# Substitutions in a minibinder against a Celeribacter DUF5333 domain-containing protein

Target sequence: MTQLKHLTLALALTVGAAAAAELPPLREVKEIDQNMLWAGLAVEVADECPTLEVKKIKGLSFLWGLKNKASSMGYSDDEIRAYVESDSEEARIRRLGEDYVRHAGFDPKTPQGLCAFGESEIAKGTLIGSFLRSTK

Starting binder sequence: MSFRERFIIVFDIADEVKKIAEERGDEEDEEEEEALFKELLLPFLEQNGDDDDDDDAEELRFLLQ

All structures and binding effects described here were computed, not measured.

## Helices 1 and 2 of the binder

The first mutant combined p.Phe3Tyr and p.Asn48Gln. In helix 1, binder Phe3 had rested against target Met36, Ala39, Gly40, Val43 and Leu63, while Asn48 in helix 2 had no stable partner. The predicted grip was looser, and the starting sequence remained the working design. Tyr3 left target Ala39, Val43 and Leu63 for Glu90 and Ile93, and Gln48 only grazed target Lys56. The added hydroxyl may have suited this nonpolar patch poorly, although neither substitution was tested alone.

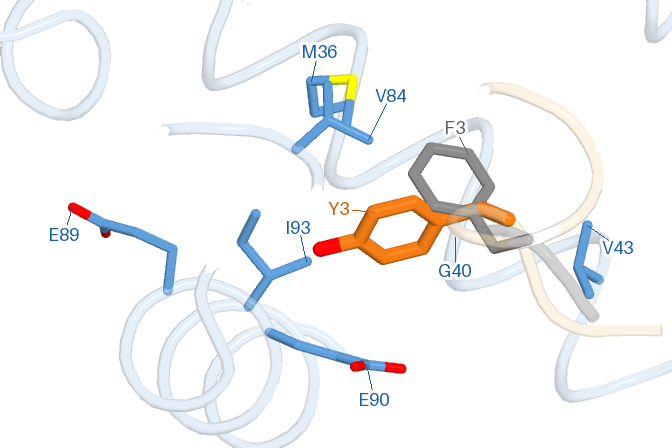
Binder p.Phe3Tyr near target Met36, Gly40, Val43 and Glu90, with the old side chain gray, the new one orange and target residues blue. Dashes in these pictures mark polar contacts in a single prediction; the text counts only contacts that most of the models share.

Next, p.Phe7Leu and p.Ile9Pro altered helix 1, where Phe7 had contacted target Met36, Leu63 and Val84, and Ile9 had met target Leu60. This mutant was expected to lose much of its affinity and was discarded. It could not be placed reliably on the target. Proline lacks the amide hydrogen needed within a helix and plausibly distorted this one, though the smaller residue at position 7 may have contributed.

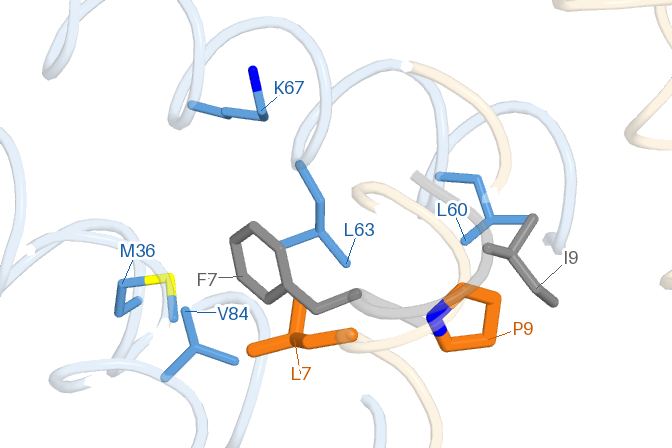
Binder p.Phe7Leu and p.Ile9Pro with target Met36, Leu60, Leu63 and Val84.

In helix 2, p.Glu33Asn replaced a residue that brushed target Trp64, and p.Leu41Ile one that lay against target Ile57 and Leu60. Set against the working design, the mutant was indistinguishable in predicted binding and was not adopted. Both new residues kept the old contacts, suggesting that either aliphatic isomer could serve at position 41.

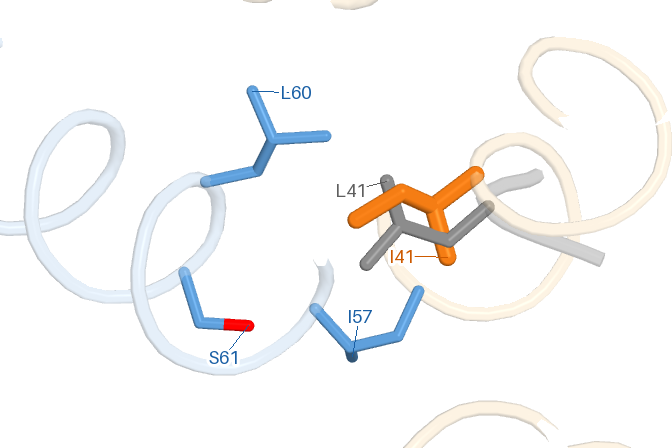
Binder p.Leu41Ile beside target Ile57, Leu60 and Ser61.

The substitution p.Phe11Leu removed a helix 1 ring that had touched target Lys67, Asp77, Ile80 and Arg81. Modeling suggested that the binder gained affinity, and this mutant became the working design. Leu11 contacted target Lys67, Arg81 and Val84. Nearby, binder Phe7 reached target Leu66, Ile8 met target Glu85, and Asp12 formed a salt bridge with target Arg81. A smaller hydrophobic side chain probably let the helix settle more favorably.

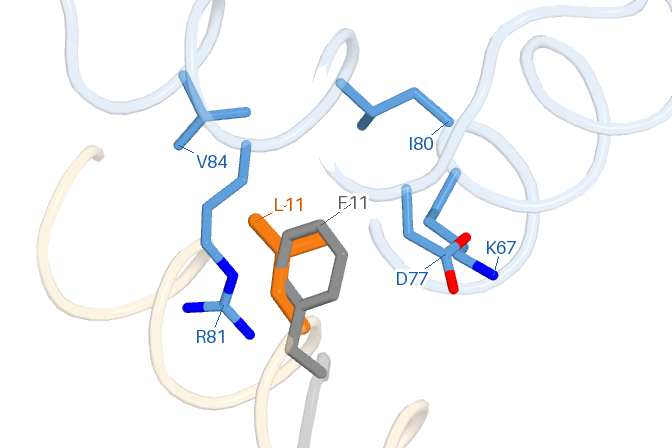
Binder p.Phe11Leu among target Lys67, Asp77, Ile80, Arg81 and Val84.

## Around target Trp64

The substitutions p.Glu34Asp and p.Asp52Phe were made together. Binder Glu34, in helix 2, had only skimmed target Trp64, and Asp52, in the following loop, had no persistent contact. The pair improved predicted binding and was carried forward. Asp34 formed a hydrogen bond with target Trp64, Phe52 lightly touched target Lys56 and Ile57, and binder Asp51 gained a backbone hydrogen bond to target Lys56. The shorter carboxylate may have been better placed for the indole NH, but a rearranged loop could also explain the gain.

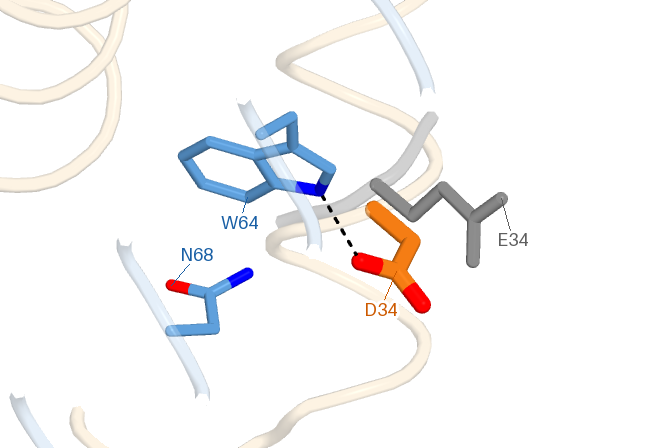
Binder p.Glu34Asp near target Trp64 and Asn68.

Another mutant carried p.Val10Asp and p.Glu33Asp. Binder Val10, in helix 1, had nestled against target Leu60, Leu63 and Trp64, the last of which Glu33 had grazed. The modeled grip was looser than that of the working design, which was retained. Asp10 hydrogen-bonded to the backbone of target Trp64 but lost Leu63, while Asp33 remained peripheral. Placing a charge among hydrophobic side chains probably cost more than the hydrogen bond returned.

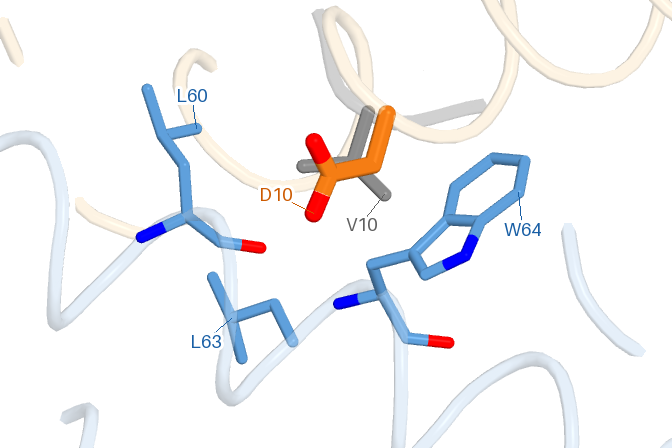
Binder p.Val10Asp with target Leu60, Leu63 and Trp64.

The same valine was replaced in p.Val10Trp, alongside p.Asp34Met, which altered the hydrogen-bond partner of target Trp64. This mutant was predicted to lose a great deal of affinity and was set aside. Trp10 touched target Leu60 and Trp64 but not Leu63, Met34 found no lasting partner, and binder Val17 lost target Trp64. Crowding by the large ring and loss of the hydrogen bond were both plausible causes.

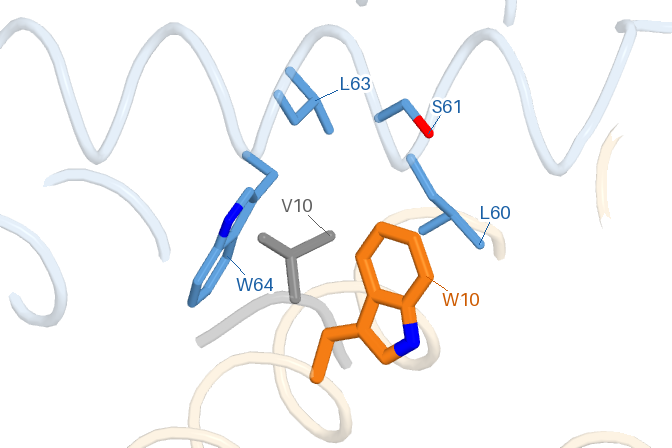
Binder p.Val10Trp with target Leu60, Ser61, Leu63 and Trp64.

## The binder loop facing target Glu53, and helix 3

The substitutions p.Ser2Met and p.Asp53Asn affected separate regions. N-terminal Ser2 had brushed target Val43 and Asp47, while loop residue Asp53 had sat near the like charge of target Glu53. Predicted binding was superior to that of the working design, which this mutant replaced. Asn53 hydrogen-bonded to target Glu53, and Met2 made only slight contacts, now extending to target Glu90 and Arg94. Exchanging repulsion for a hydrogen bond was the likelier explanation, although it was not isolated.

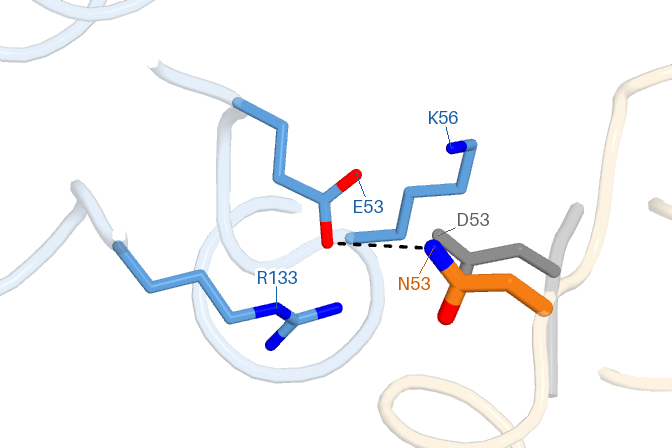
Binder p.Asp53Asn near target Glu53, Lys56 and Arg133.

Then p.Pro43Glu was paired with p.Glu59Ala. Binder Pro43, in helix 2, had no steady contact. Glu59, in helix 3, had lain against target Lys55 and Ile57, hydrogen-bonded to the backbone of the latter and formed a salt bridge with target Arg133. Modeling indicated a loss of affinity, and the pair was dropped. Neither new residue engaged the target. The missing glutamate interactions probably mattered, though replacing the proline could also have reshaped helix 2.

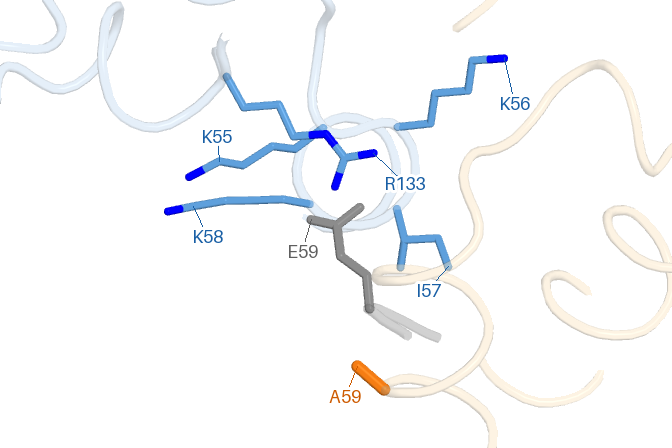
Binder p.Glu59Ala with target Lys55, Ile57 and Arg133.

## Along binder helices 1 and 3

With p.Leu11Asp, a carboxylate replaced the leucine then touching target Arg81 and Val84. The substitution weakened predicted binding, so Leu11 stayed. Asp11 formed salt bridges with target Lys67 and Arg81 but lost Val84, and binder Phe7 lost target Met36 and Leu66. Together with the phenylalanine result, this suggested that the site favored a medium-sized hydrophobic residue despite its basic neighbors.

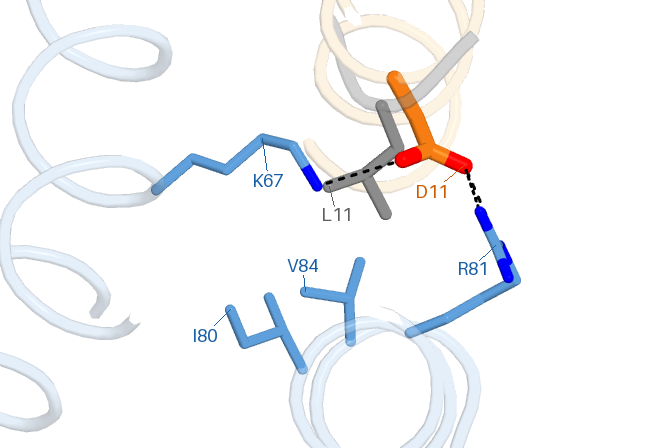
Binder p.Leu11Asp among target Lys67, Ile80, Arg81 and Val84.

The substitution p.Arg6Met changed a helix 1 residue that had leaned on target Val43. The computed grip was neither tighter nor looser, and the working design stood. Met6 turned to target Lys56, Gly59 and Leu60, apparently trading one modest packing arrangement for another.

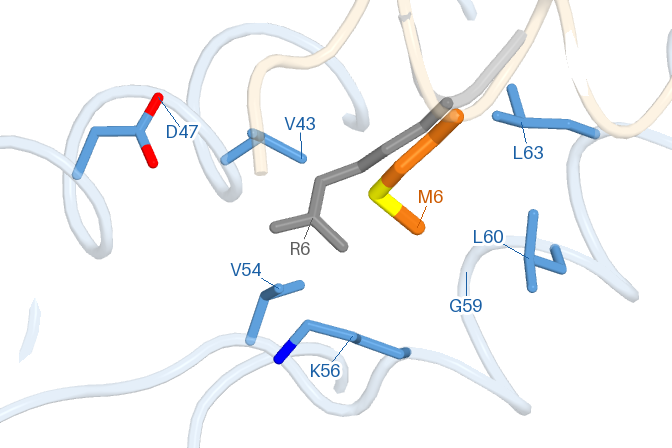
Binder p.Arg6Met with target Val43, Lys56, Gly59 and Leu60.

In helix 3, p.Asp55Glu lengthened a side chain that had formed a salt bridge with target Arg133 while lying near target Glu53. The mutant was expected to keep the affinity of the working design and was not taken further. Glu55 still touched target Arg133, but both the salt bridge and the like-charge approach disappeared, perhaps canceling each other.

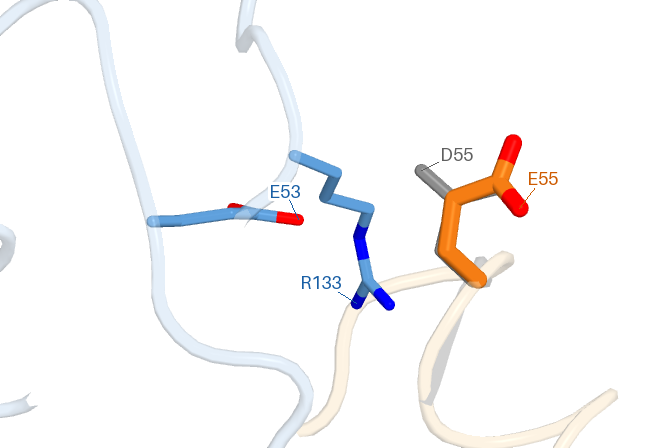
Binder p.Asp55Glu with target Glu53 and Arg133.

The pair p.Val17Leu and p.Leu60Asn changed the helix 1 residue resting on target Trp64 and the helix 3 residue resting on target Ile57. Predicted binding was far inferior to that of the working design, which was kept. Leu17 still met target Trp64, whereas Asn60 merely brushed target Ile57 and Lys58. Binder Ala14 lost target Lys67, and Asn53 lost its hydrogen bond. The polar asparagine may have unsettled the packing around target Ile57, though extra bulk at position 17 could have shared the blame.

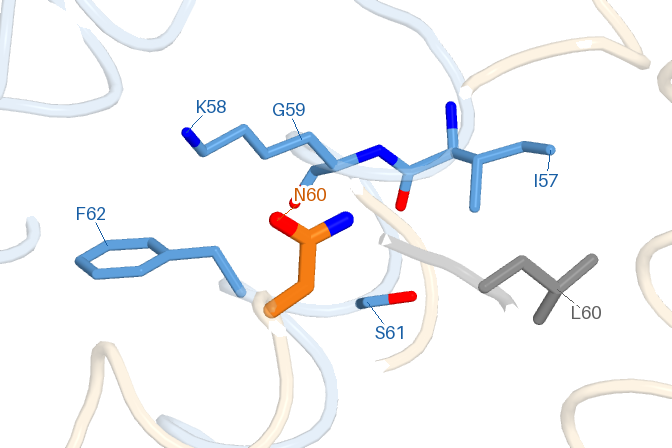
Binder p.Leu60Asn near target Ile57 and Lys58, with the old binder superimposed on the new pose.

The substitution p.Phe7Leu returned, now with p.Asp56Glu. Binder Phe7 had spanned target Met36, Leu63, Leu66, Lys67 and Val84, and Asp56 in helix 3 had formed salt bridges with target Lys56 and Arg133. Modeling suggested that the binder lost affinity, and neither change was retained. Leu7 no longer reached target Leu66 or Lys67, and Glu56 kept only target Lys56. Either loss could have been responsible. The milder outcome was consistent with proline having driven the earlier collapse.

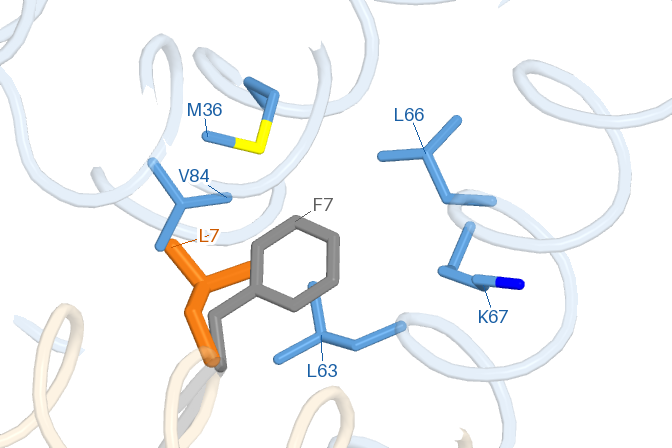
Binder p.Phe7Leu among target Met36, Leu63, Leu66, Lys67 and Val84.

## The rim near target Lys56 and Leu60

One mutant combined p.Lys38Asn, at a helix 2 position without stable contacts, and p.Asp51Glu, at the loop residue with a backbone hydrogen bond to target Lys56. The pair had no appreciable effect on predicted binding and was not carried forward. Asn38 remained unengaged and Glu51 preserved the bond, as might be expected of a main-chain interaction.

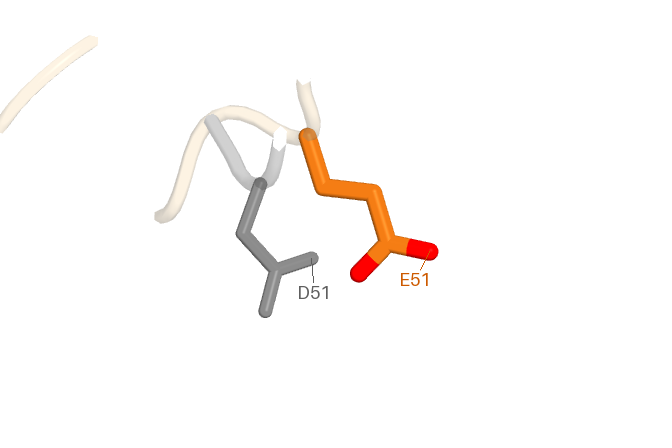
Binder p.Asp51Glu, with no target residue near enough to be drawn.

The substitution p.Arg6Met was also combined with p.Leu45Ala. Binder Arg6 had touched target Val43, and Leu45 in helix 2 had touched target Leu60. The predicted grip was about unchanged, as was left the working design. Met6 contacted target Val43, Lys56, Gly59 and Leu60, while Ala45 lost contact. Because p.Arg6Met alone had been neutral, Leu45 appeared dispensable, at least with methionine covering target Leu60.

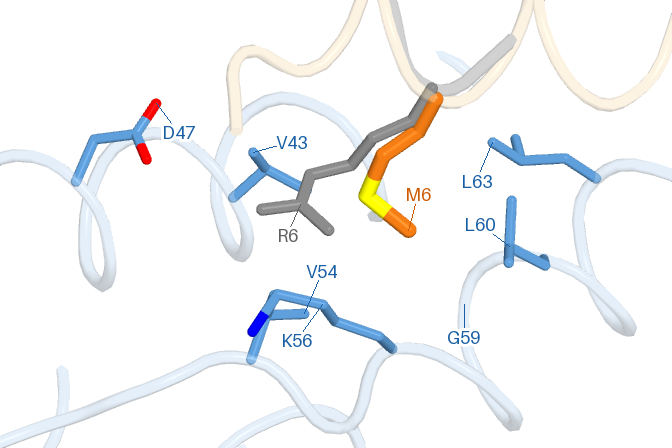
Binder p.Arg6Met in the double mutant, with target Val43, Lys56, Gly59 and Leu60.

## What the predictions favored

The best design carried p.Ser2Met, p.Phe11Leu, p.Glu34Asp, p.Asp52Phe and p.Asp53Asn. Its interface was modeled confidently, and its predicted binding far exceeded that of the starting binder.

Final binder sequence: MMFRERFIIVLDIADEVKKIAEERGDEEDEEEEDALFKELLLPFLEQNGDDFNDDDAEELRFLLQ

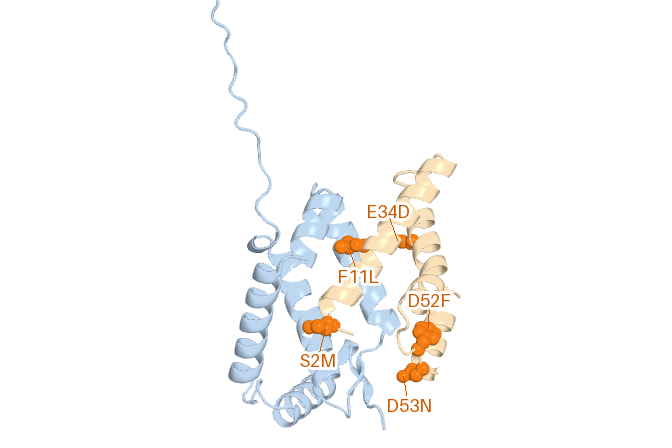
The final complex, with the target pale blue, the binder pale orange and side chains differing from the start shown as orange spheres.

The predictions favored a hydrophobic helix 1 face with well-matched sizes: phenylalanines at binder positions 3 and 7 over target Met36 and Leu63, a small valine at 10 beside target Leu60 and Trp64, and leucine at 11 against target Arg81 and Val84. Leucine at binder position 60 was preferred against target Ile57. Apart from position 11, these preferences came from paired substitutions and were less certain.

Around this core, the favored designs offered a short hydrogen-bond acceptor at binder position 34 for target Trp64, a neutral amide at 53 for target Glu53, and carboxylates at 56 and 59 for target Lys56 and Arg133. Binder positions 6, 41, 45, 51 and 55 tolerated the changes tried. The models argued against proline within helix 1, charge at positions 10 or 11, a bulky ring at 10 and polar replacement at 60. New salt bridges or hydrogen bonds did not appear to repay lost hydrophobic packing.